Q: The target is the HTH-type transcriptional regulator SarZ from Lebetimonas: MNLDIESFISLKLSNTLNTMRKVFNKAILEYDISSEQYIVLKLINEKKLTPTKIADILNKDKAAITRFINALEHKKLIKKENFIDKRSYKIVITEKGKTVLKDIDNIVLKFRKKIEKNISKEKIECLFEVLAKIEKIMKD

The starting minibinder is: SREEREFRRAVRDALDRYGPFDEDQVEGLAKFADEMNRLKEKAVRRGLEEIAERIDDIMYHAADAVDFAPISPEKTRRRIRGAVREARALAA

Backbone model:
């Protein structure tokens, strides 16, 4: 049986994500933050997290998460606290980080509105359900 | 101090081992950034605050370059130059 490359779900997802990231990264370049750094910043906005927990939530290796966290800390967008030892800390967003997050959230809202104007809510909800099911199937 | 010289040598060795850096292939740069983070944490544990801060700056430039490589070659090149300049200055 020949698998047609155009039928690969993973390739379709990768191409879509790469396109969205390219457009979004260009739109936020003036803030000196990447889309992946923004996602980390948005995740920690609600509560304190360790690098290990962030890596687990985002399904990324800890080394990559550590690099994002260190860059954000150097930019004064987050800070580290609650050291039990020097290798264990939690991440907290700063007031500067909240301001940057709010500005970029507005850009995200514009992209979201553009998508919602051209794709029905029902189709978007179906997409979310399919993606969640695929993720669960692959983890099993 | 003797400890300070050891850290300076470690930074020079890492630069030699993982460099030269290129905005098109960031594997070596990522490994360099990871090593700088390890050295920074070690310097913090040793109470060498100034060395730790300088290594942190090197790590920041390298790590940010890795992150921006698929986004902006120009920014990546600037971060690479910054990382190398800071590493050479510390190692001198």
């Amino acid at each position: 049986m020949n698998l047609d490359i155009e039928s690969f779900i993973s390739l379709k997802l990768s191409n879509t994500l790469n396109t969205m990231r390219k457009v979004f990264n260009k739109a936020i370049l003036e803030y000196d933050i990447s889309s992946e750094q923004y996602i980390v910043l948005k995740l920690i906005n609600e509560k304190k997290l360790t690098p290990t927990k962030i890596a687990d939530i985002l399904n990324k290796d800890k080394a990559a998460i550590t690099r994002f966290i260190n860059a954000l800390e150097h930019k004064k967008l987050i800070k580290k606290e609650n050291f039990i030892d020097k290798r264990s800390y939690k991440i907290v967003i700063t007031e500067k980080g909240k301001t940057v997050l709010k500005d970029i959230d507005n850009i995200v809202l514009k992209f979201r509105k553009k998508i919602e104007k051209n794709i029905s809510k029902e189709k978007i909800e179906c997409l979310f359900e399919v993606l969640a099911k695929i993720e669960k199937i692959m983890k099993d | 101090s003797r400890e300070e010289r050891e850290f300076r040598r470690a930074v020079r060795d890492a630069l030699d081992r993982y460099g030269p850096f290129d905005e098109d292939q960031v594997e070596g740069l990522a490994k360099f950034a990871d090593e700088m983070n390890r050295l920074k944490e070690k310097a913090v544990r040793r109470g060498l605050e100034e060395i730790a801060e300088r290594i942190d700056d090197i790590m920041y430039h390298a790590a940010d370059a890795v992150d921006f490589a698929p986004i902006s070659p120009e920014k990546t090149r600037r971060r690479i130059r910054g990382a190398v300049r800071e590493a050479r200055a510390l190692a001198a």

A: All structures and effects on binding here are computed, not measured in an experiment.

Q: The binder's Asp67 hydrogen-bonds to target Ser34 and Gln37, packs against Gln37 and Phe68, and lies near the like-charged Glu36. Is p.Asp67Glu predicted to hurt binding?

A: No, predicted binding is essentially unchanged, so the starting design remains the current lead. Glu67 keeps target Ser34 and Phe68 but loses Gln37, as does binder Asp64. The longer acid seems to rearrange contacts without escaping Glu36.

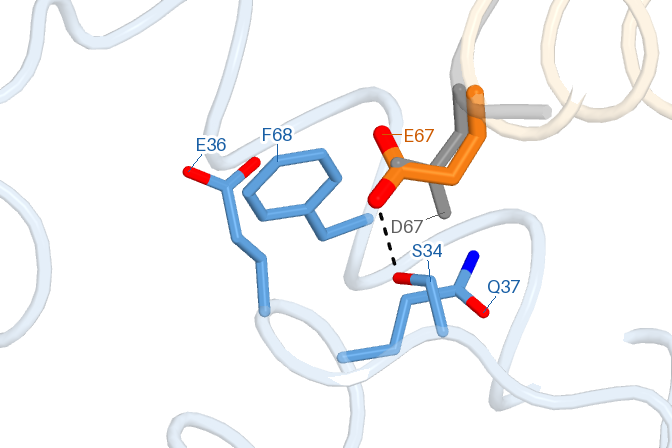
The p.Asp67Glu change, old side chain gray and new orange, with target Ser34, Glu36, Gln37 and Phe68 in blue. These views use one predicted model apiece and draw its polar contacts as dashes; the text follows the consensus of the predictions, so the two can differ.

Q: Binder Val44 has no steady target contact, while Ile71 rests against target Asn25 and Ser34. Do p.Val44Ile and p.Ile71Leu together improve on the current lead?

A: No, predicted binding declines, and the variant cannot be placed reliably on the target. Isoleucine's branching may matter at 71, but either change could be responsible.

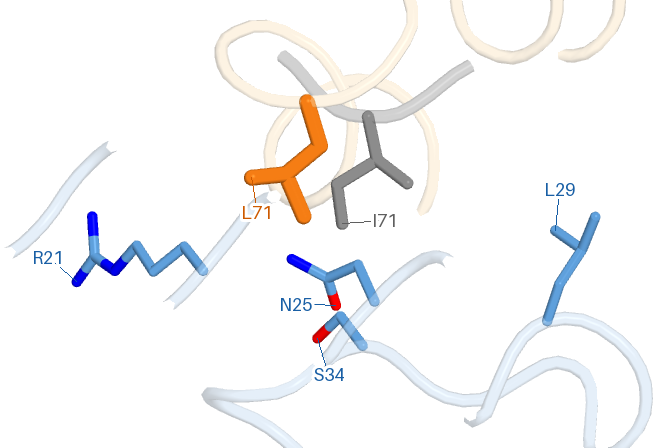
The p.Ile71Leu change with target Arg21, Asn25, Leu29 and Ser34.

Q: Binder Tyr60 lies against target Ala71, His74 and Lys75. Tell me whether p.Tyr60Lys leaves binding better or worse.

A: Far worse in the prediction, with no dependable bound arrangement. Lysine probably forfeits the ring's broad packing surface while bringing positive charge near target Lys75.

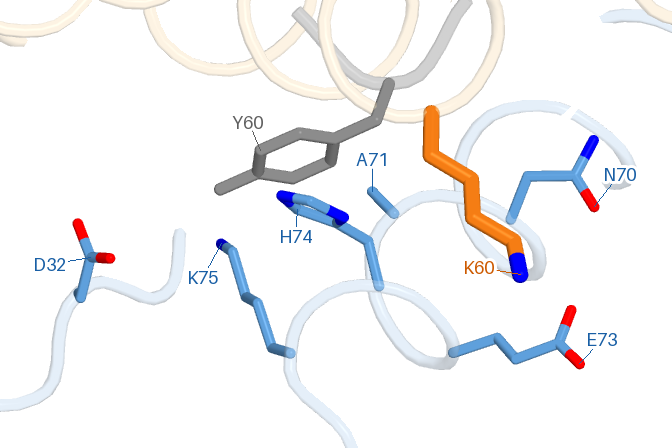
The p.Tyr60Lys change with target Ala71, His74 and Lys75.

Q: Binder Asp57 hydrogen-bonds to target His74. Does p.Asp57Arg hurt binding?

A: No, computed binding holds level, and the lead stays. Arg57 only grazes His74, while binder Asp56 replaces Asn37 in bonding to target Asn70. Tolerance of a reversed charge suggests that Asp57's bond contributes little.

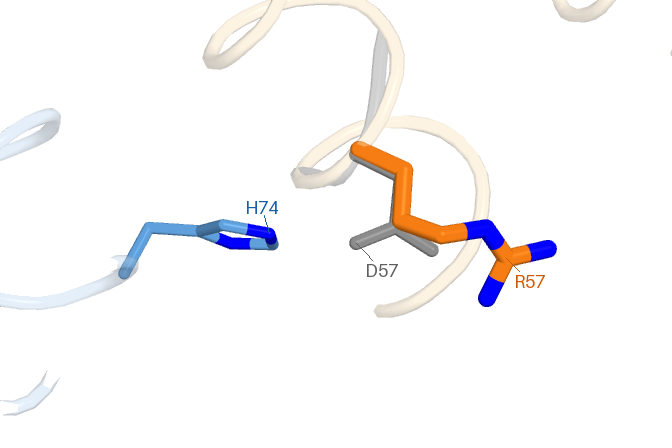
The p.Asp57Arg change beside target His74.

Q: Returning to binder Ile71, against target Asn25 and Ser34, does p.Ile71Asn improve on the current lead?

A: No, predicted binding falls, and the placement becomes uncertain. Although those neighbours are polar, the site may need isoleucine's nonpolar shape more than a hydrogen-bonding group.

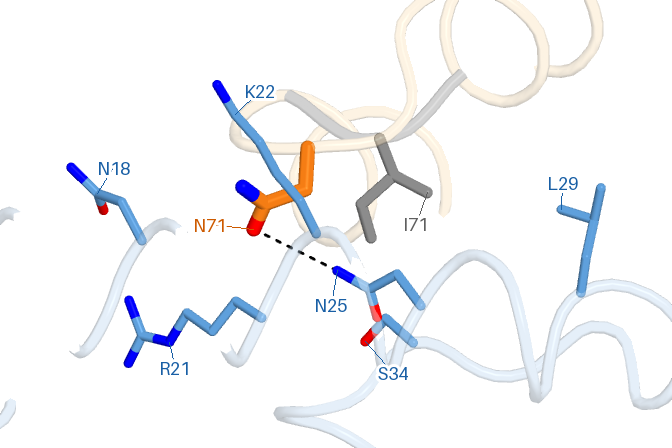
The p.Ile71Asn change with target Asn25, Leu29 and Ser34.

Q: Binder Ala63 packs against target Arg67. Is binding better or worse with p.Ala63Gly?

A: Far better, as modelled, and this variant becomes the current lead. Gly63 hardly meets Arg67, but binder Met59 gains target Thr66, and Asp56 bonds to target Asn70 and His74, while binder Asn37 releases Asn70. Glycine usually destabilizes a helix, yet removing the methyl group may let this one settle closer to the target.

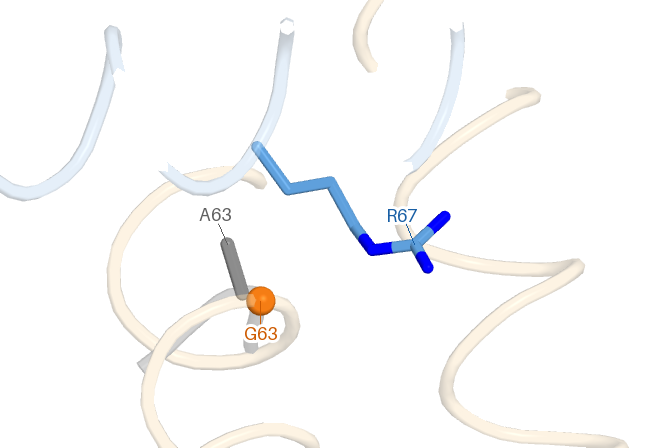
The p.Ala63Gly change beside target Arg67.

Q: Binder Asp57 now only brushes target His74. Does p.Asp57Gly hurt binding?

A: No, predicted binding is about the same, and the change is not kept. Gly57 is just as marginal to His74, so this side chain seems dispensable.

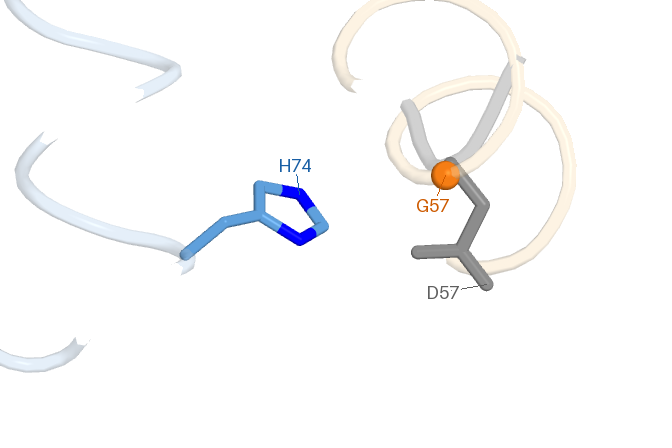
The p.Asp57Gly change beside target His74.

Q: Binder Tyr60 packs against target Ala71, His74 and Lys75, with a backbone hydrogen bond involving Asn70, and Gly63 skims target Arg67. Do p.Tyr60Arg and p.Gly63Leu improve on the current lead?

A: No, predicted binding drops sharply, and no reliable complex emerges. Arginine could repel target Lys75, and leucine could crowd the space glycine opened, but their effects cannot be separated.

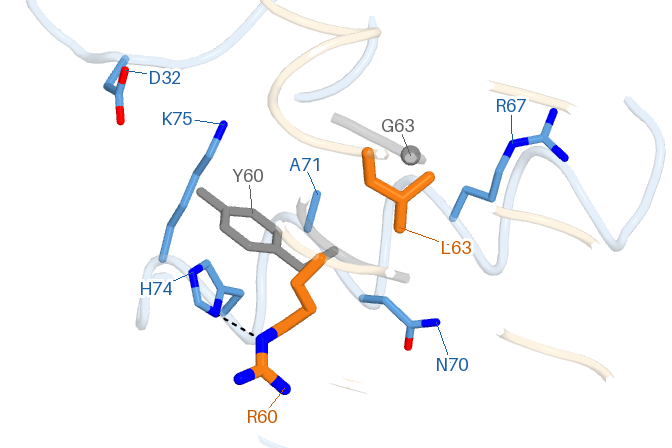
The p.Tyr60Arg and p.Gly63Leu changes with target Arg67, Asn70, Ala71, His74 and Lys75.

Q: Binder Lys40 is near the like-charged target Lys80, and Asp67 bonds to target Ser34 and Gln37, touching Phe68 and lying near Glu36. Tell me how binding fares with p.Lys40Asn and p.Asp67His.

A: Worse, by prediction. Asn40 has no steady contact. His67 keeps the Gln37 bond and packs against target Gln37, Arg67 and Phe68, but loses Ser34, and binder Phe68 shifts from target Ser34 to Asp32. Losing Ser34 may outweigh the relief of like charges, though neither change is isolated.

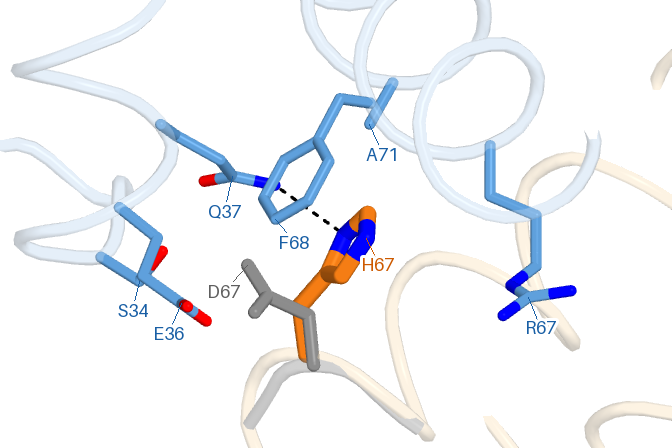
The p.Asp67His change with target Ser34, Gln37, Arg67 and Phe68.

Q: Does p.Tyr60Phe, at the binder ring lying on target Ala71, His74 and Lys75, hurt binding?

A: No, expected binding is essentially unchanged, and the lead keeps tyrosine. Phe60 preserves that packing, although the bonds to target Asn70 from this position and binder Asp56 disappear. The ring appears to matter more than its hydroxyl.

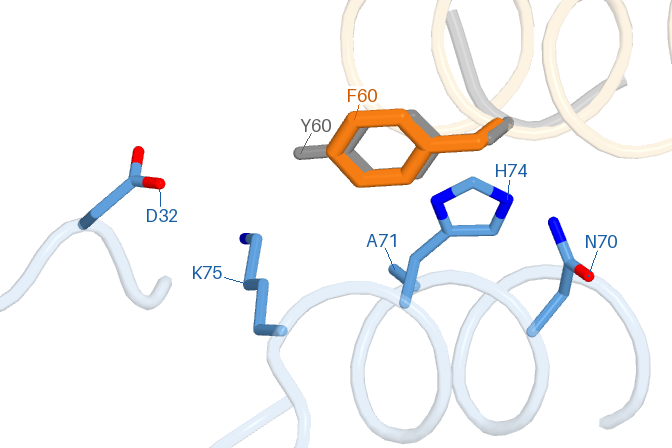
The p.Tyr60Phe change with target Asn70, Ala71, His74 and Lys75.

Q: Binder Met59 lies across target Thr66, Arg67 and Asn70, and Asp67 still bonds to target Ser34 and Gln37. Do p.Met59Phe and p.Asp67Glu improve on the current lead?

A: Yes, predicted binding improves, and both join Gly63 in the current lead. Phe59 covers the same residues as methionine. Glu67 holds target Ser34 and Phe68 but gives up Gln37, and binder Tyr60 loses its Asn70 bond. The rigid ring may pack better, since Glu67 alone was neutral earlier, but that was on a different background and credit remains uncertain.

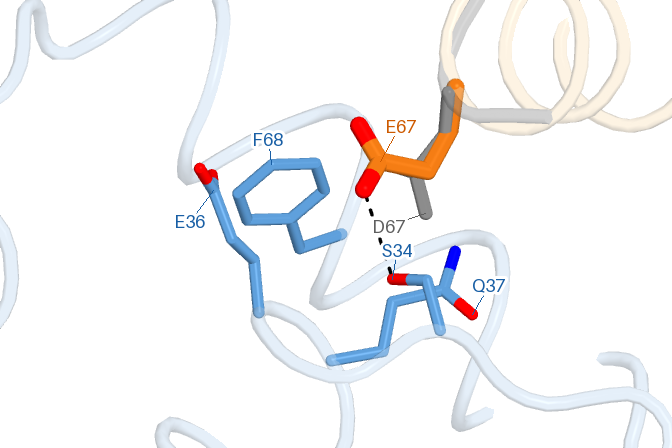
The p.Asp67Glu change with target Ser34, Glu36, Gln37 and Phe68.

Q: Binder Asp64 forms a salt bridge with target Lys75 and a hydrogen bond with Gln37, near the like-charged Asp32. Is binding better or worse with p.Asp64Ser?

A: Far worse, as computed. Ser64 merely brushes target Ala71, and binder Tyr60 loses target Lys75. The carboxylate probably both anchors the helix and holds that lysine against the ring, outweighing any repulsion from Asp32.

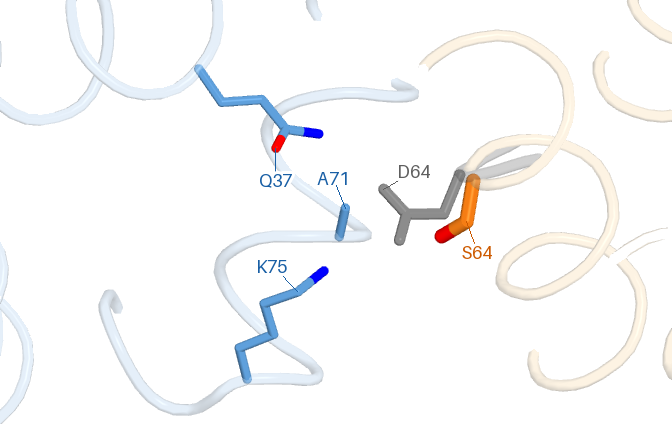
The p.Asp64Ser change with target Gln37, Ala71 and Lys75.

Q: Binder Phe59 covers target Thr66, Arg67 and Asn70. Does p.Phe59Thr hurt binding?

A: Yes, it weakens predicted binding. Thr59 scarcely reaches Asn70, and new bonds to that residue from binder Asn37 and Lys40 do not compensate. This patch seems to need a large nonpolar side chain.

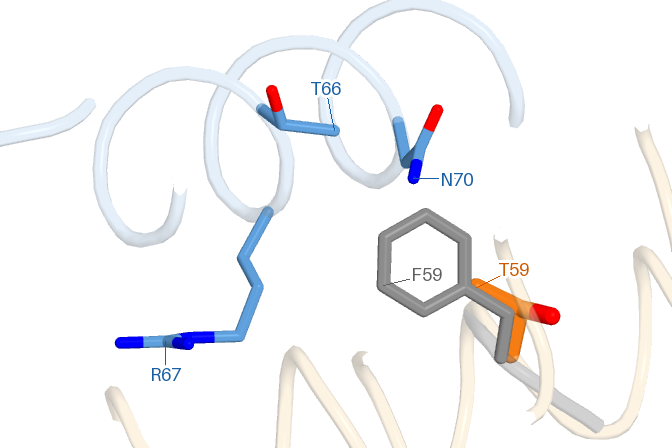
The p.Phe59Thr change with target Thr66, Arg67 and Asn70.

Q: Binder His61 makes no steady target contact. Does p.His61Tyr improve on the current lead?

A: No, modelled binding is on a par, and the lead stands. Tyr61 also stays clear of the target. Binder Phe68 loses target Leu29 and binder Asp64 moves away from target Asp32, with no evident net effect.

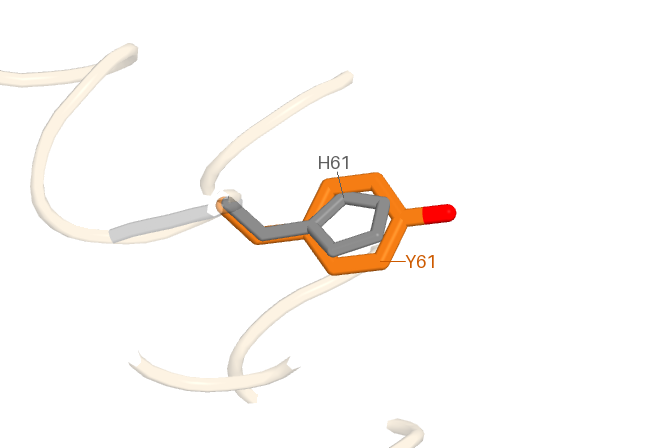
The p.His61Tyr change, with no target residue close enough to draw.

Q: Binder Asp57 grazes target His74, and Arg88 has no steady contact. Tell me whether p.Asp57Arg with p.Arg88Glu leaves binding better or worse.

A: Neither; predicted binding looks about equal, and neither change is kept. Arg57 still only skims His74 and Glu88 remains unengaged, so both charges are probably too peripheral to matter.

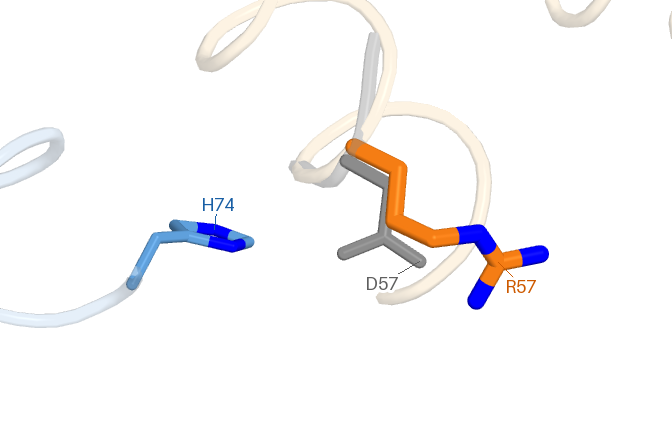
The p.Asp57Arg change beside target His74.

Q: Binder Tyr60 rests on target Ala71, His74 and Lys75, and binder Phe68 on target Leu29 and Ile33. Do p.Tyr60Asp and p.Phe68Met hurt binding?

A: Yes, severely in the prediction, leaving no trustworthy placement. Both rings go at once, so blame cannot be assigned. Still, poor results with acidic and basic residues at 60 fit a need for aromatic packing more than a particular charge.

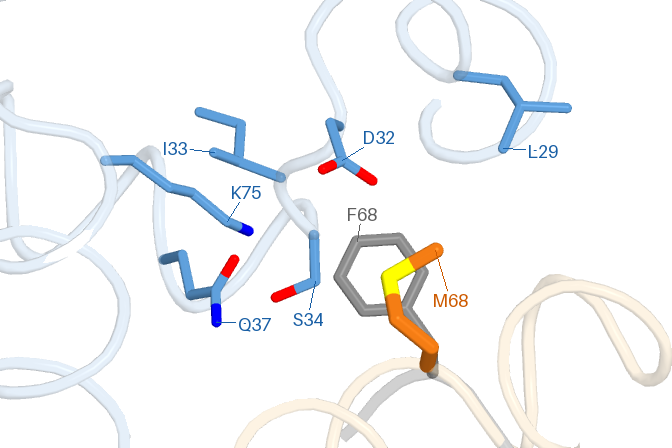
The p.Phe68Met change with target Leu29, Asp32, Ile33 and Ser34.

Q: Neither Gln25, in a binder loop, nor binder Pro70 steadily contacts the target. Do p.Gln25Asn and p.Pro70Arg improve on the current lead?

A: No, computed binding is comparable, so the lead is unchanged. Neither new residue engages the target, which likely explains it. Again binder Phe68 leaves target Leu29, and binder Asp64 parts from target Asp32.

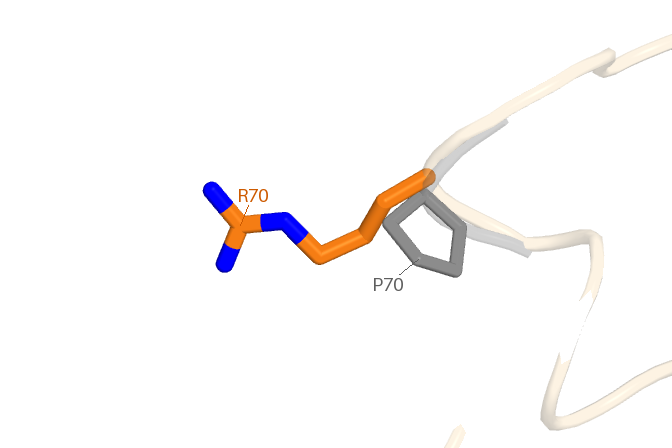
The p.Pro70Arg change, with no target residue close enough to draw.

Q: Binder Asp56 hydrogen-bonds to target Asn70 and His74. Is binding better or worse with p.Asp56Ser?

A: Worse, as predicted. Ser56 loses those bonds and only just meets Asn70. It is probably too short to bridge the residues as the carboxylate does.

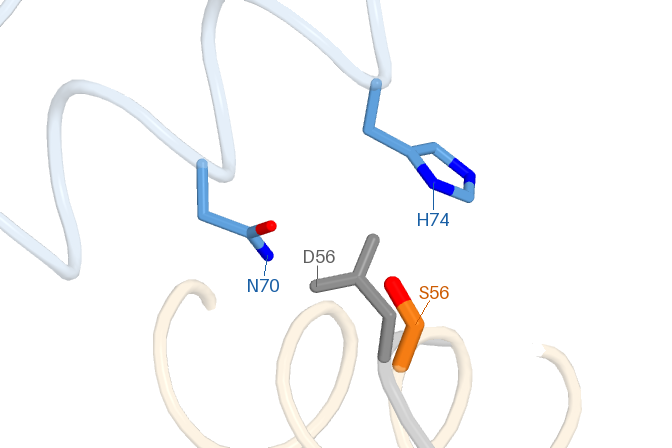
The p.Asp56Ser change with target Asn70 and His74.

Q: Binder Tyr60 packs against target Ala71, His74 and Lys75, and Gly63 barely meets target Arg67. Do p.Tyr60Phe and p.Gly63Ser hurt binding?

A: Yes, predicted binding falls steeply. Phe60 keeps the packing, while Ser63 presses against Arg67 and binder Phe59 loses target Thr66. Since Phe60 was tolerated in an earlier lead, serine is the likelier cause, perhaps propping the helix away as alanine may have done.

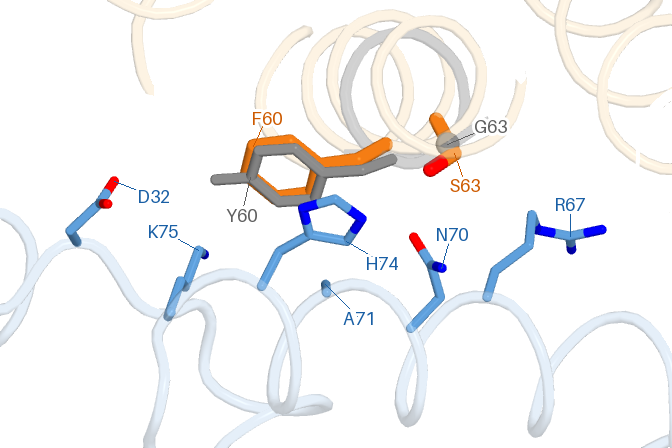
The p.Tyr60Phe and p.Gly63Ser changes with target Arg67, Ala71, His74 and Lys75.

Q: Which design is best overall?

A: The one carrying p.Met59Phe, p.Ala63Gly and p.Asp67Glu, with a confidently modelled interface and far better predicted binding than the start: SREEREFRRAVRDALDRYGPFDEDQVEGLAKFADEMNRLKEKAVRRGLEEIAERIDDIFYHAGDAVEFAPISPEKTRRRIRGAVREARALAA

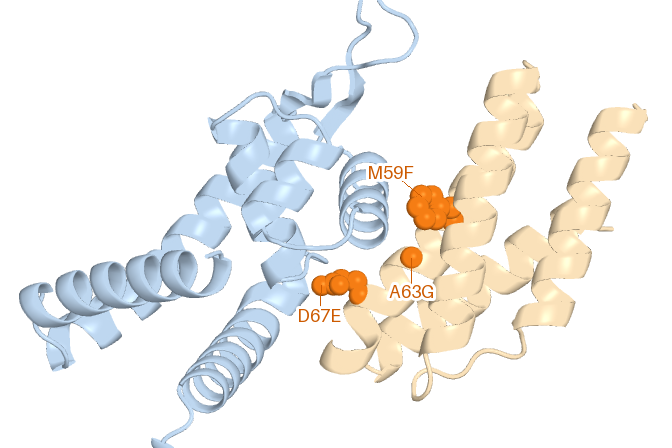
The whole final complex, target pale blue and binder pale orange, with side chains that differ from the start as orange spheres.

Q: What does this target want from a binder?

A: The predictions favor a close-fitting third helix. It carries glycine at 63 opposite target Arg67, a large nonpolar residue at 59 across target Thr66, Arg67 and Asn70, and an aromatic ring at 60 on target Ala71, His74 and Lys75. Binder Asp56 bonds to target Asn70 and His74, and binder Asp64 to target Gln37 and Lys75. Either acid at 67 reaches target Ser34, with isoleucine at 71 beside it.

Binder Phe68 covers target Leu29 and Ile33, though it is never changed alone. Salt bridges from binder Asp34 to target Arg67, and from binder Lys75 and Arg79 to target Asp32, are present but untested. Binder positions 25, 57, 61, 70 and 88 appear tolerant.

The predictions argue against a side chain at 63, a charged residue at 60, and small polar replacements at 56, 59, 64 or 71.